Substitutions in a minibinder for a PadR family regulator

The target is a PadR family transcriptional regulator from Eubacteriales, or possibly one domain of it: MDNNKSNFRRGSVELMVLYLLSLRDYYGYELTQILKEQTNGVMDIPVGSLYPALYKLIDAGLISDYKMPAGKRLMRVYYHLEASGKKRLELLLKDYRETHEAINNILNYTGDEEIHE

The starting design is a 92-residue minibinder: QLSLEELRRRQLELARLKRERRRRRARGEDVDDEEDEEITTLFGIYAAQYGLRKAAEARAARGGEEDEEEFADAAELYWHEFMREIKEEVDQ

Predicted complex (target, then binder):
């Protein structure tokens, strides 16, 4: 993992995956493509990095996986958001919005303001 | 780079460790959540490495003619099966 990349990218993968799965079930390669395309390449996550993130979500019971036939191909693995994952997503969205606002407040601070009672 | 045999050995070790820590927590013992997260992360990484390595071997056996999507599907199937095999062995 590149040490110059921010924790924002690593920490946001859970949020983004849970959100996408709230829309419908996707298979793994499909998730990588949506993340890359919809973020204009910022979230270019190879499957080798995505699988551990998916495993953590499965291990926590937030999502489940299942196999489906894929035409002439072997089986394909799809992911499904569970009820606990929906609840986790709601908490993550709230935390993200609050943290985003708080960070921007600091980034907009100019140092002109005196601290008063 | 770890061999497939070493990946399997480390995966079994991590799985046994996860199971023992779960049992300790069920007994009311103080088990560090940060260590549990680290163990789960390593478990996921080794499983992904295994799946990717198996998919690469299968791709090479077919002459290397496989698009990126087909490769990804195969890798997911291999790590999914790997995790199931590890769980079955640990549960014995």
């Amino acid at each position: 993992m590149d040490n110059n990349k921010s924790n924002f990218r690593r920490g946001s993968v859970e949020l983004m995956v849970l959100y996408l799965l709230s829309l419908r079930d996707y298979y793994g390669y499909e998730l990588t493509q949506i993340l890359k395309e919809q973020t204009n390449g910022v979230m270019d996550i190879p499957v080798g990095s995505l699988y551990p993130a998916l495993y953590k979500l499965i291990d926590a019971g937030l999502i489940s996986d299942y196999k489906m036939p894929a035409g002439k191909r072997l089986m394909r693995v799809y992911y499904h958001l569970e009820a606990s994952g929906k609840k986790r997503l709601e908490l993550l969205l709230k935390d993200y919005r609050e943290t985003h606002e708080a960070i921007n407040n600091i980034l907009n601070y100019t140092g002109d303001e005196e601290i008063h009672e | 780079q770890l061999s497939l045999e070493e990946l399997r050995r480390r995966q079994l070790e991590l799985a046994r460790l996860k199971r023992e820590r779960r049992r300790r927590r069920a007994r009311g013992e103080d088990v560090d959540d940060e260590e549990d997260e680290e163990i789960t992360t390593l478990f996921g990484i080794y499983a992904a490495q295994y799946g990717l390595r198996k998919a690469a071997e299968a791709r090479a056996a077919r002459g290397g003619e496989e698009d990126e999507e087909e490769f990804a599907d195969a890798a997911e199937l291999y790590w999914h099966e790997f995790m199931r095999e590890i769980k079955e062995e640990v549960d014995q």

The site on the target combines a helical surface (Tyr29, Tyr51, Pro52, Tyr55, Lys56, Asp59), strand residues (Lys67, Met75, Arg76, Val77, Tyr79) and the loop residue Tyr27. The binder's second helix lies against the helical surface, and its third runs across the tyrosines and strands.

All structures and binding outcomes here are computed predictions, with no experimental measurement behind them. Each variant is made from, and compared with, the best design so far, called the reference. Substitutions are always in the binder.

How does Glu69Lys, in the third helix, compare with the starting design?

Prediction: It ranks worse. Glu69 lies against the target's Tyr27 and Tyr29, hydrogen bonds to Tyr27 and forms a salt bridge with Arg76. Lysine keeps the ring contacts but loses both polar interactions and puts a positive charge near Arg76. Those changes may outweigh a new hydrogen bond from the binder's Glu76 to the backbone of target Gly28.

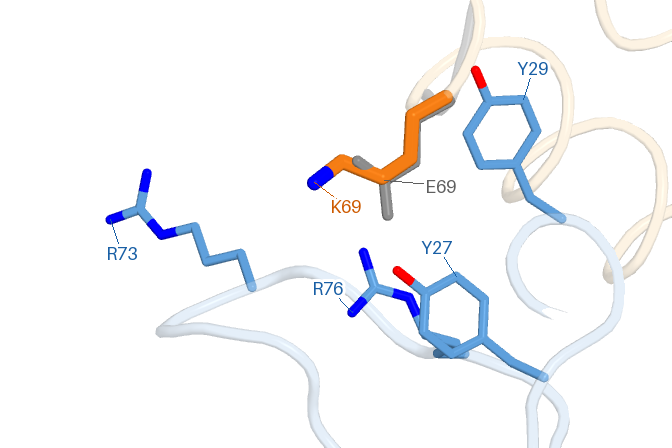
Glu69Lys near target Tyr27, Tyr29 and Arg76, with the old side chain gray, the new one orange and target residues blue. Here and below, any dashes link polar atoms that lie close in one sampled model; some don't hold up in repeat predictions, and the text doesn't count them.

What does Asp73Ser, a turn further along that helix, do?

Prediction: The substitution is neutral. Asp73 also forms a salt bridge with target Arg76, whereas serine only grazes Leu74 and Met75. Elsewhere, the binder's Glu68 gains a hydrogen bond to target Tyr29, and its His80 loses one to Asp65. The Asp73 salt bridge appears dispensable.

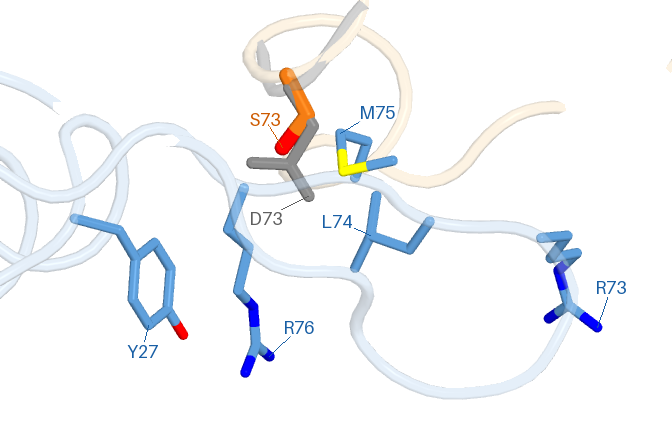
Asp73Ser beside target Leu74, Met75 and Arg76.

What follows from Thr40Lys in the second helix?

Prediction: The ranking is about the same. Thr40 rests against target Tyr55, Lys56 and Asp59. Lysine exchanges that fit for a salt bridge with Asp59, while the binder's Lys18 gains a hydrogen bond to Tyr55. Gains and losses seem to cancel.

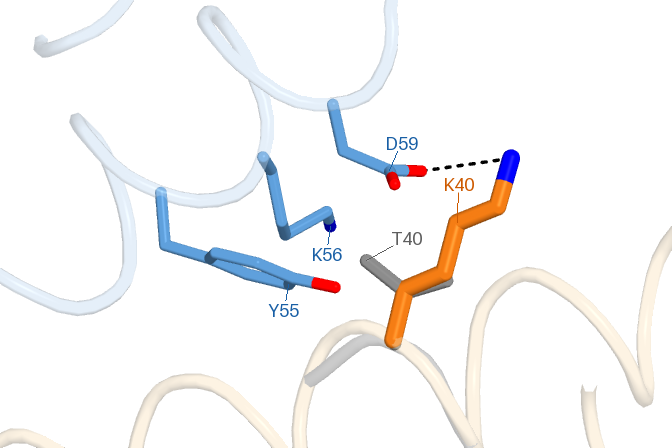
Thr40Lys with target Tyr55, Lys56 and Asp59.

How does Glu76Ile, in the third helix, fare?

Prediction: It is predicted to be neutral. The binder's Glu76 contacts target Tyr51 and Val77 and hydrogen bonds to Tyr79. Isoleucine cannot make that bond, but keeps the other contacts and adds Gly28, which may compensate. The bond between binder His80 and target Asp65 also disappears.

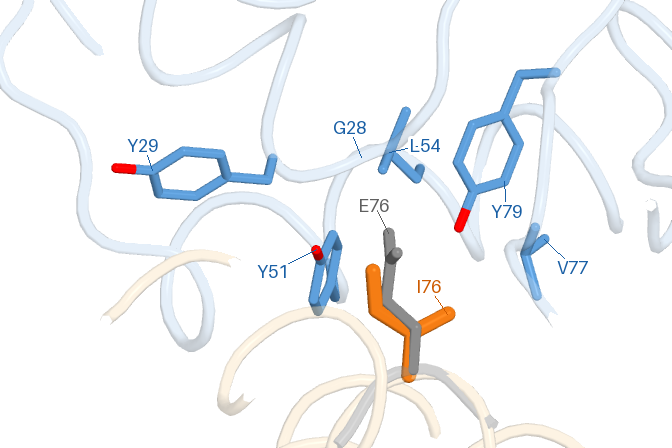
Glu76Ile among target Gly28, Tyr51, Val77 and Tyr79.

What is the effect of Gly44Ser in the second helix?

Prediction: This variant ranks worse. Gly44 only skims target Pro52 and Tyr55. Serine presses against both, and the binder's Thr40 loses contact with Lys56 and Asp59. Even a small side chain here may prop the helix away from the target.

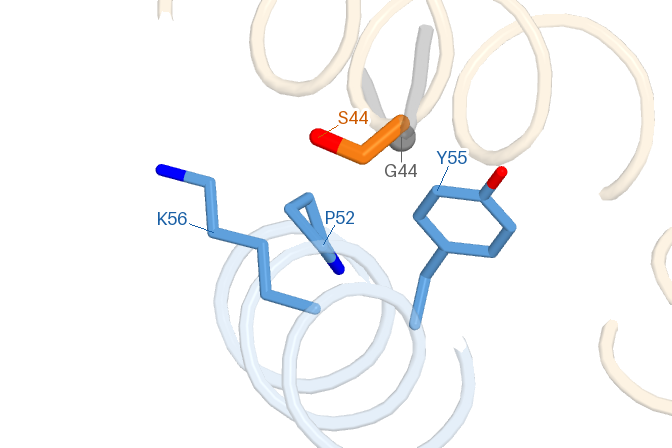
Gly44Ser facing target Pro52, Tyr55 and Lys56.

And Gly44Asp, at the same position?

Prediction: It is strongly deleterious. Aspartate contacts target Pro52, and binder Ala48 picks up Gly48, but Thr40 loses Tyr55 and Lys56, and the salt bridge from binder Lys18 to Asp59 breaks. As with serine, neighboring contacts suffer, suggesting little room for a side chain, especially a charged one.

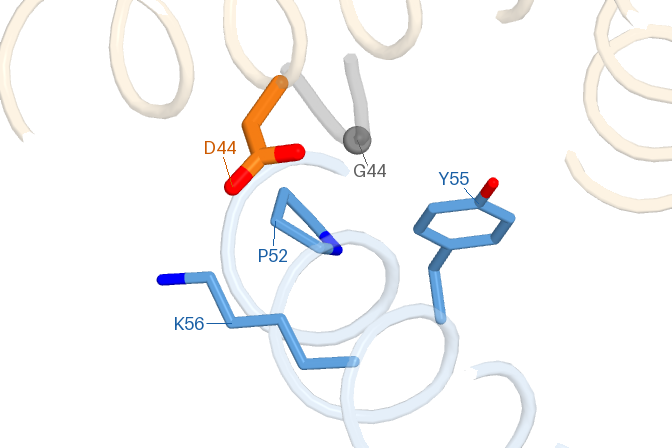
Gly44Asp facing target Pro52, Tyr55 and Lys56.

Where does Glu69Phe rank?

Prediction: It ranks far worse. Phenylalanine lies against target Tyr27, Tyr29 and Arg76, but can form neither glutamate's hydrogen bond nor its salt bridge. Binder Glu76 again gains a bond to the Gly28 backbone. An aromatic ring is apparently a poor replacement, even among tyrosines.

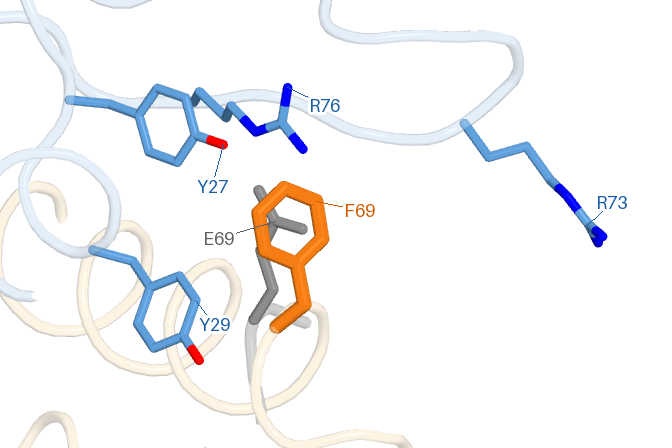
Glu69Phe with target Tyr27, Tyr29 and Arg76.

What happens with Glu70Gln, next door in the third helix?

Prediction: The effect is neutral. Neither glutamate nor glutamine makes lasting contact with the target, so removing this charge probably matters little to the interface.

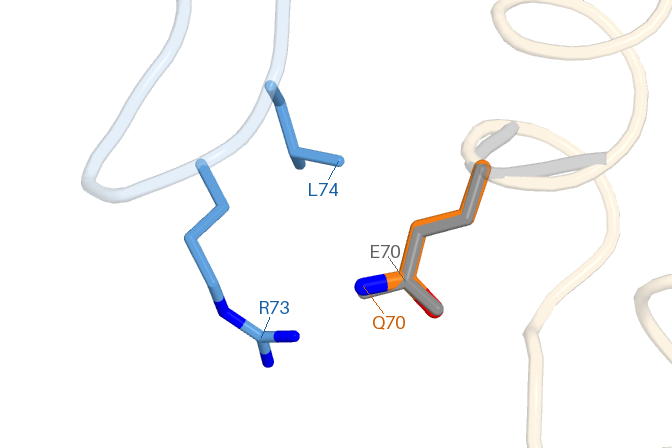
Glu70Gln with target Arg73 and Leu74.

How does Thr40His compare with the reference?

Prediction: It is predicted to be deleterious. Histidine replaces threonine's fit against target Tyr55, Lys56 and Asp59 with a hydrogen bond to Asp59, and binder Lys18 again bonds to Tyr55. Lysine's salt bridge may have repaid the lost contacts more fully than this hydrogen bond does.

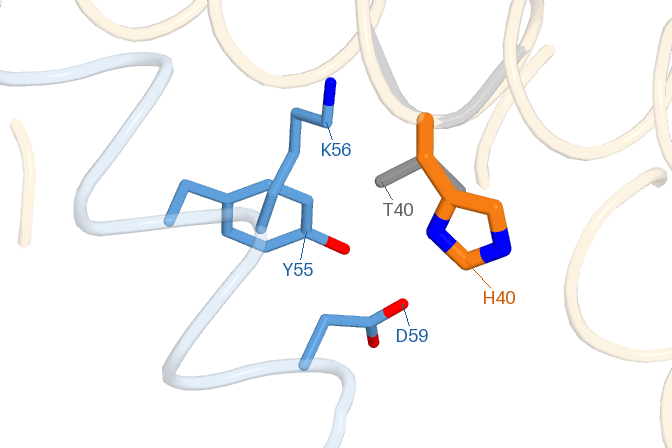
Thr40His with target Tyr55, Lys56 and Asp59.

What about His80Thr, later in the third helix?

Prediction: It ranks better and becomes the reference. His80 touches target Asp65 and hydrogen bonds to it, while threonine only brushes Asp65, Lys67 and Val77. A smaller side chain may let the helix settle more comfortably, though the contacts alone do not explain the gain.

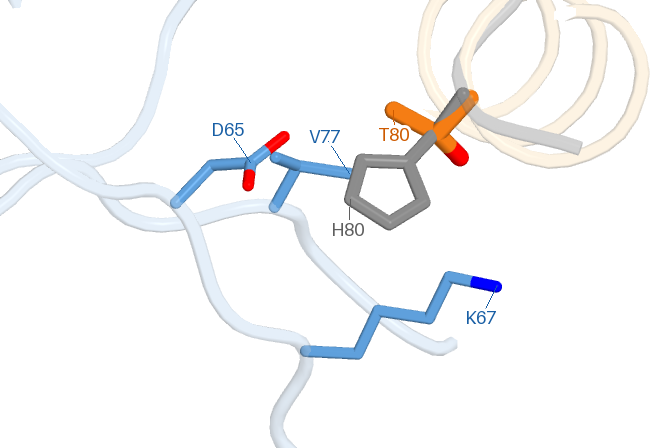
His80Thr near target Asp65, Lys67 and Val77.

With Thr80 carried forward, what does Trp79Phe do?

Prediction: The ranking is essentially unchanged, so tryptophan stays. Trp79, in the third helix, lies against target Tyr51. Phenylalanine keeps that contact and adds Val47, while binder Glu76 gains close contact with target Tyr79. Either aromatic side chain seems adequate here.

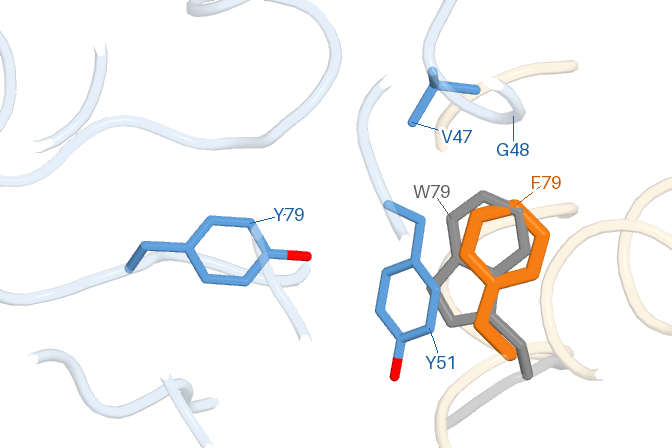
Trp79Phe beside target Val47, Gly48 and Tyr51.

What is the outcome of Glu69Asn?

Prediction: It is highly deleterious. The model cannot place this variant on the target with confidence, so its contacts cannot be interpreted. Asparagine is shorter than glutamate and uncharged, and may be unable to link target Tyr27 with Arg76.

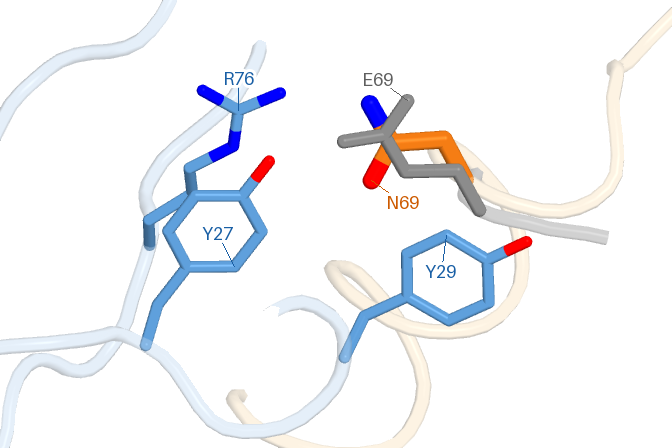
Glu69Asn with target Tyr27, Tyr29 and Arg76.

How does Glu69Arg fare?

Prediction: It ranks about level with the reference. Arginine keeps the contacts with target Tyr27 and Tyr29, loses the hydrogen bond and salt bridge, and brings a like charge near Arg76. Binder Met83 gains contact with target Ile58. Lysine changed the local contacts similarly and ranked worse, albeit before His80Thr, so neither charge nor these contacts explain the tolerance.

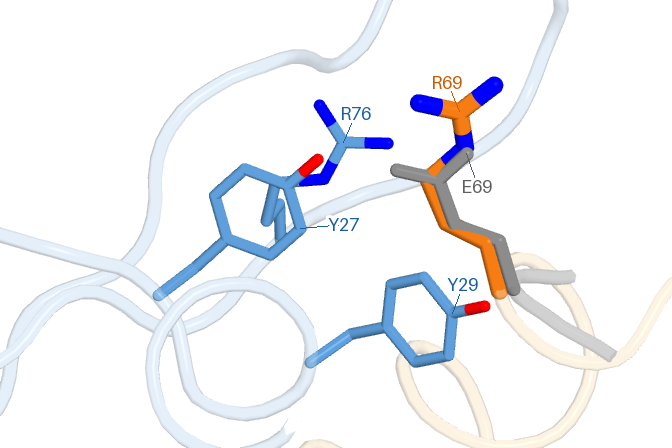
Glu69Arg with target Tyr27, Tyr29 and Arg76.

What does Glu69Phe do now that Thr80 is present?

Prediction: It ranks worse, though by less than before. The ring again meets target Tyr27, Tyr29 and Arg76 without glutamate's polar interactions, and binder Glu81 gains close contact with Lys67. Phenylalanine is thus disfavored in both backgrounds.

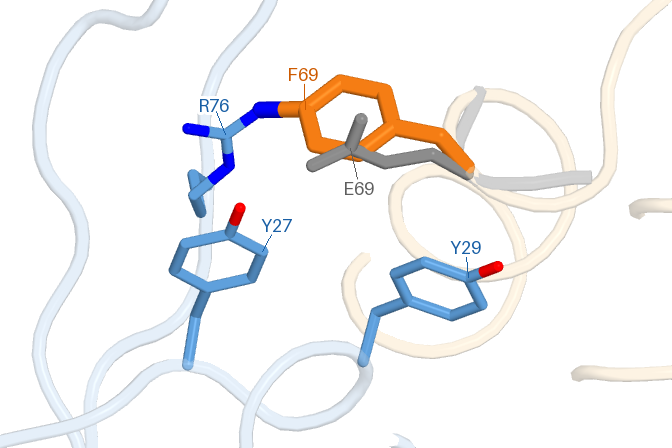
Glu69Phe in the Thr80 design, with target Tyr27, Tyr29 and Arg76.

And Glu69Asp?

Prediction: The substitution is deleterious. Aspartate keeps the salt bridge with target Arg76 and the contact with Tyr29, but, being one carbon shorter, no longer touches or bonds to Tyr27. Negative charge alone is apparently insufficient, and reach seems to matter too.

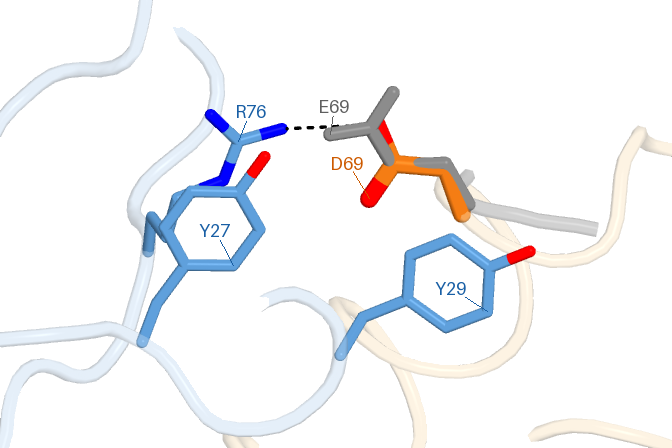
Glu69Asp with target Tyr27, Tyr29 and Arg76.

Where does Glu76Leu rank?

Prediction: It ranks worse. In this reference, binder Glu76 contacts target Gly28 and Val77 and hydrogen bonds to Tyr79 and the Tyr29 backbone. Leucine meets Gly28, Val47 and Tyr51 but loses Val77 and both bonds. Isoleucine kept Val77 and was neutral, so shape may matter, although it was compared with a different reference.

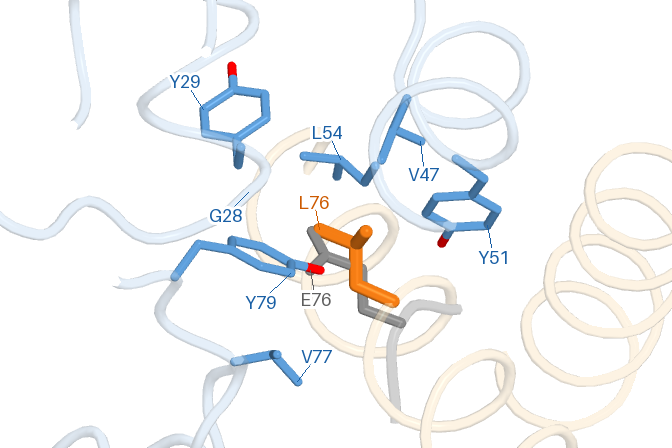
Glu76Leu among target Gly28, Tyr29, Val47, Tyr51, Val77 and Tyr79.

What is the effect of Asp73Asn?

Prediction: It is predicted to be beneficial and is carried forward. Asparagine gives up aspartate's salt bridge with target Arg76 and only lightly touches Tyr27, Tyr29, Met75 and Arg76. As with serine, the bridge seems unnecessary, but these faint contacts do not show why asparagine does better.

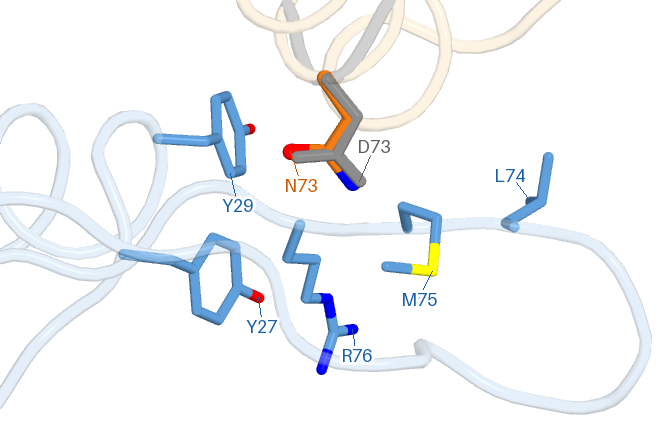
Asp73Asn near target Tyr27, Tyr29, Met75 and Arg76.

The best design overall is Asp73Asn + His80Thr, which ranks better than the start and has a confidently predicted interface: QLSLEELRRRQLELARLKRERRRRRARGEDVDDEEDEEITTLFGIYAAQYGLRKAAEARAARGGEEDEEEFANAAELYWTEFMREIKEEVDQ

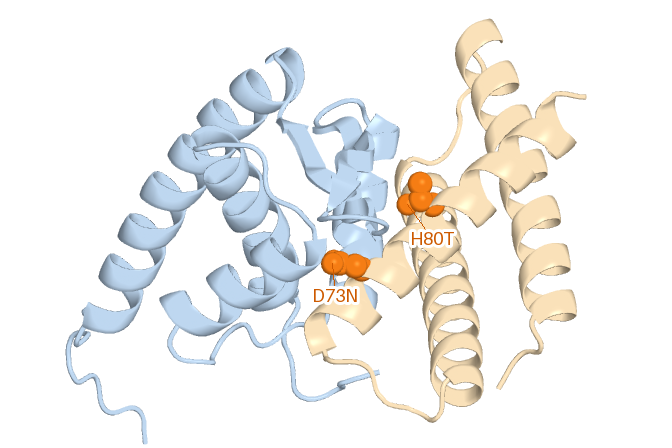
The final complex, with the target pale blue, the binder pale orange and side chains that differ from the start as orange spheres.

What, then, does this target want from a binder? Along the third helix, the predictions favor glutamate at 69, long enough to reach target Tyr27 while pairing with Arg76. Arginine is tolerated there, but lysine, phenylalanine, asparagine and aspartate are best avoided. Glutamate suits position 76, where it hydrogen bonds to target Tyr79, with isoleucine tolerated and leucine disfavored. Position 79 accepts tryptophan or phenylalanine against target Tyr51. Modest, uncharged side chains are favored nearby, asparagine at 73 and threonine at 80, although each gives up a polar interaction.

Along the second helix, the predictions favor glycine at 44, opposite target Pro52 and Tyr55, over serine and especially aspartate. Position 40, facing target Asp59, takes threonine or lysine in preference to histidine.

The final model also uses binder Phe43 and Met83 against Tyr55, Ile45 against Pro52, Ala48 against Tyr51, and Leu77 against Lys67 and Met75, with salt bridges from binder Lys18 to Asp59 and Glu37 to Lys56. These binder positions were not varied, so their preferences remain open.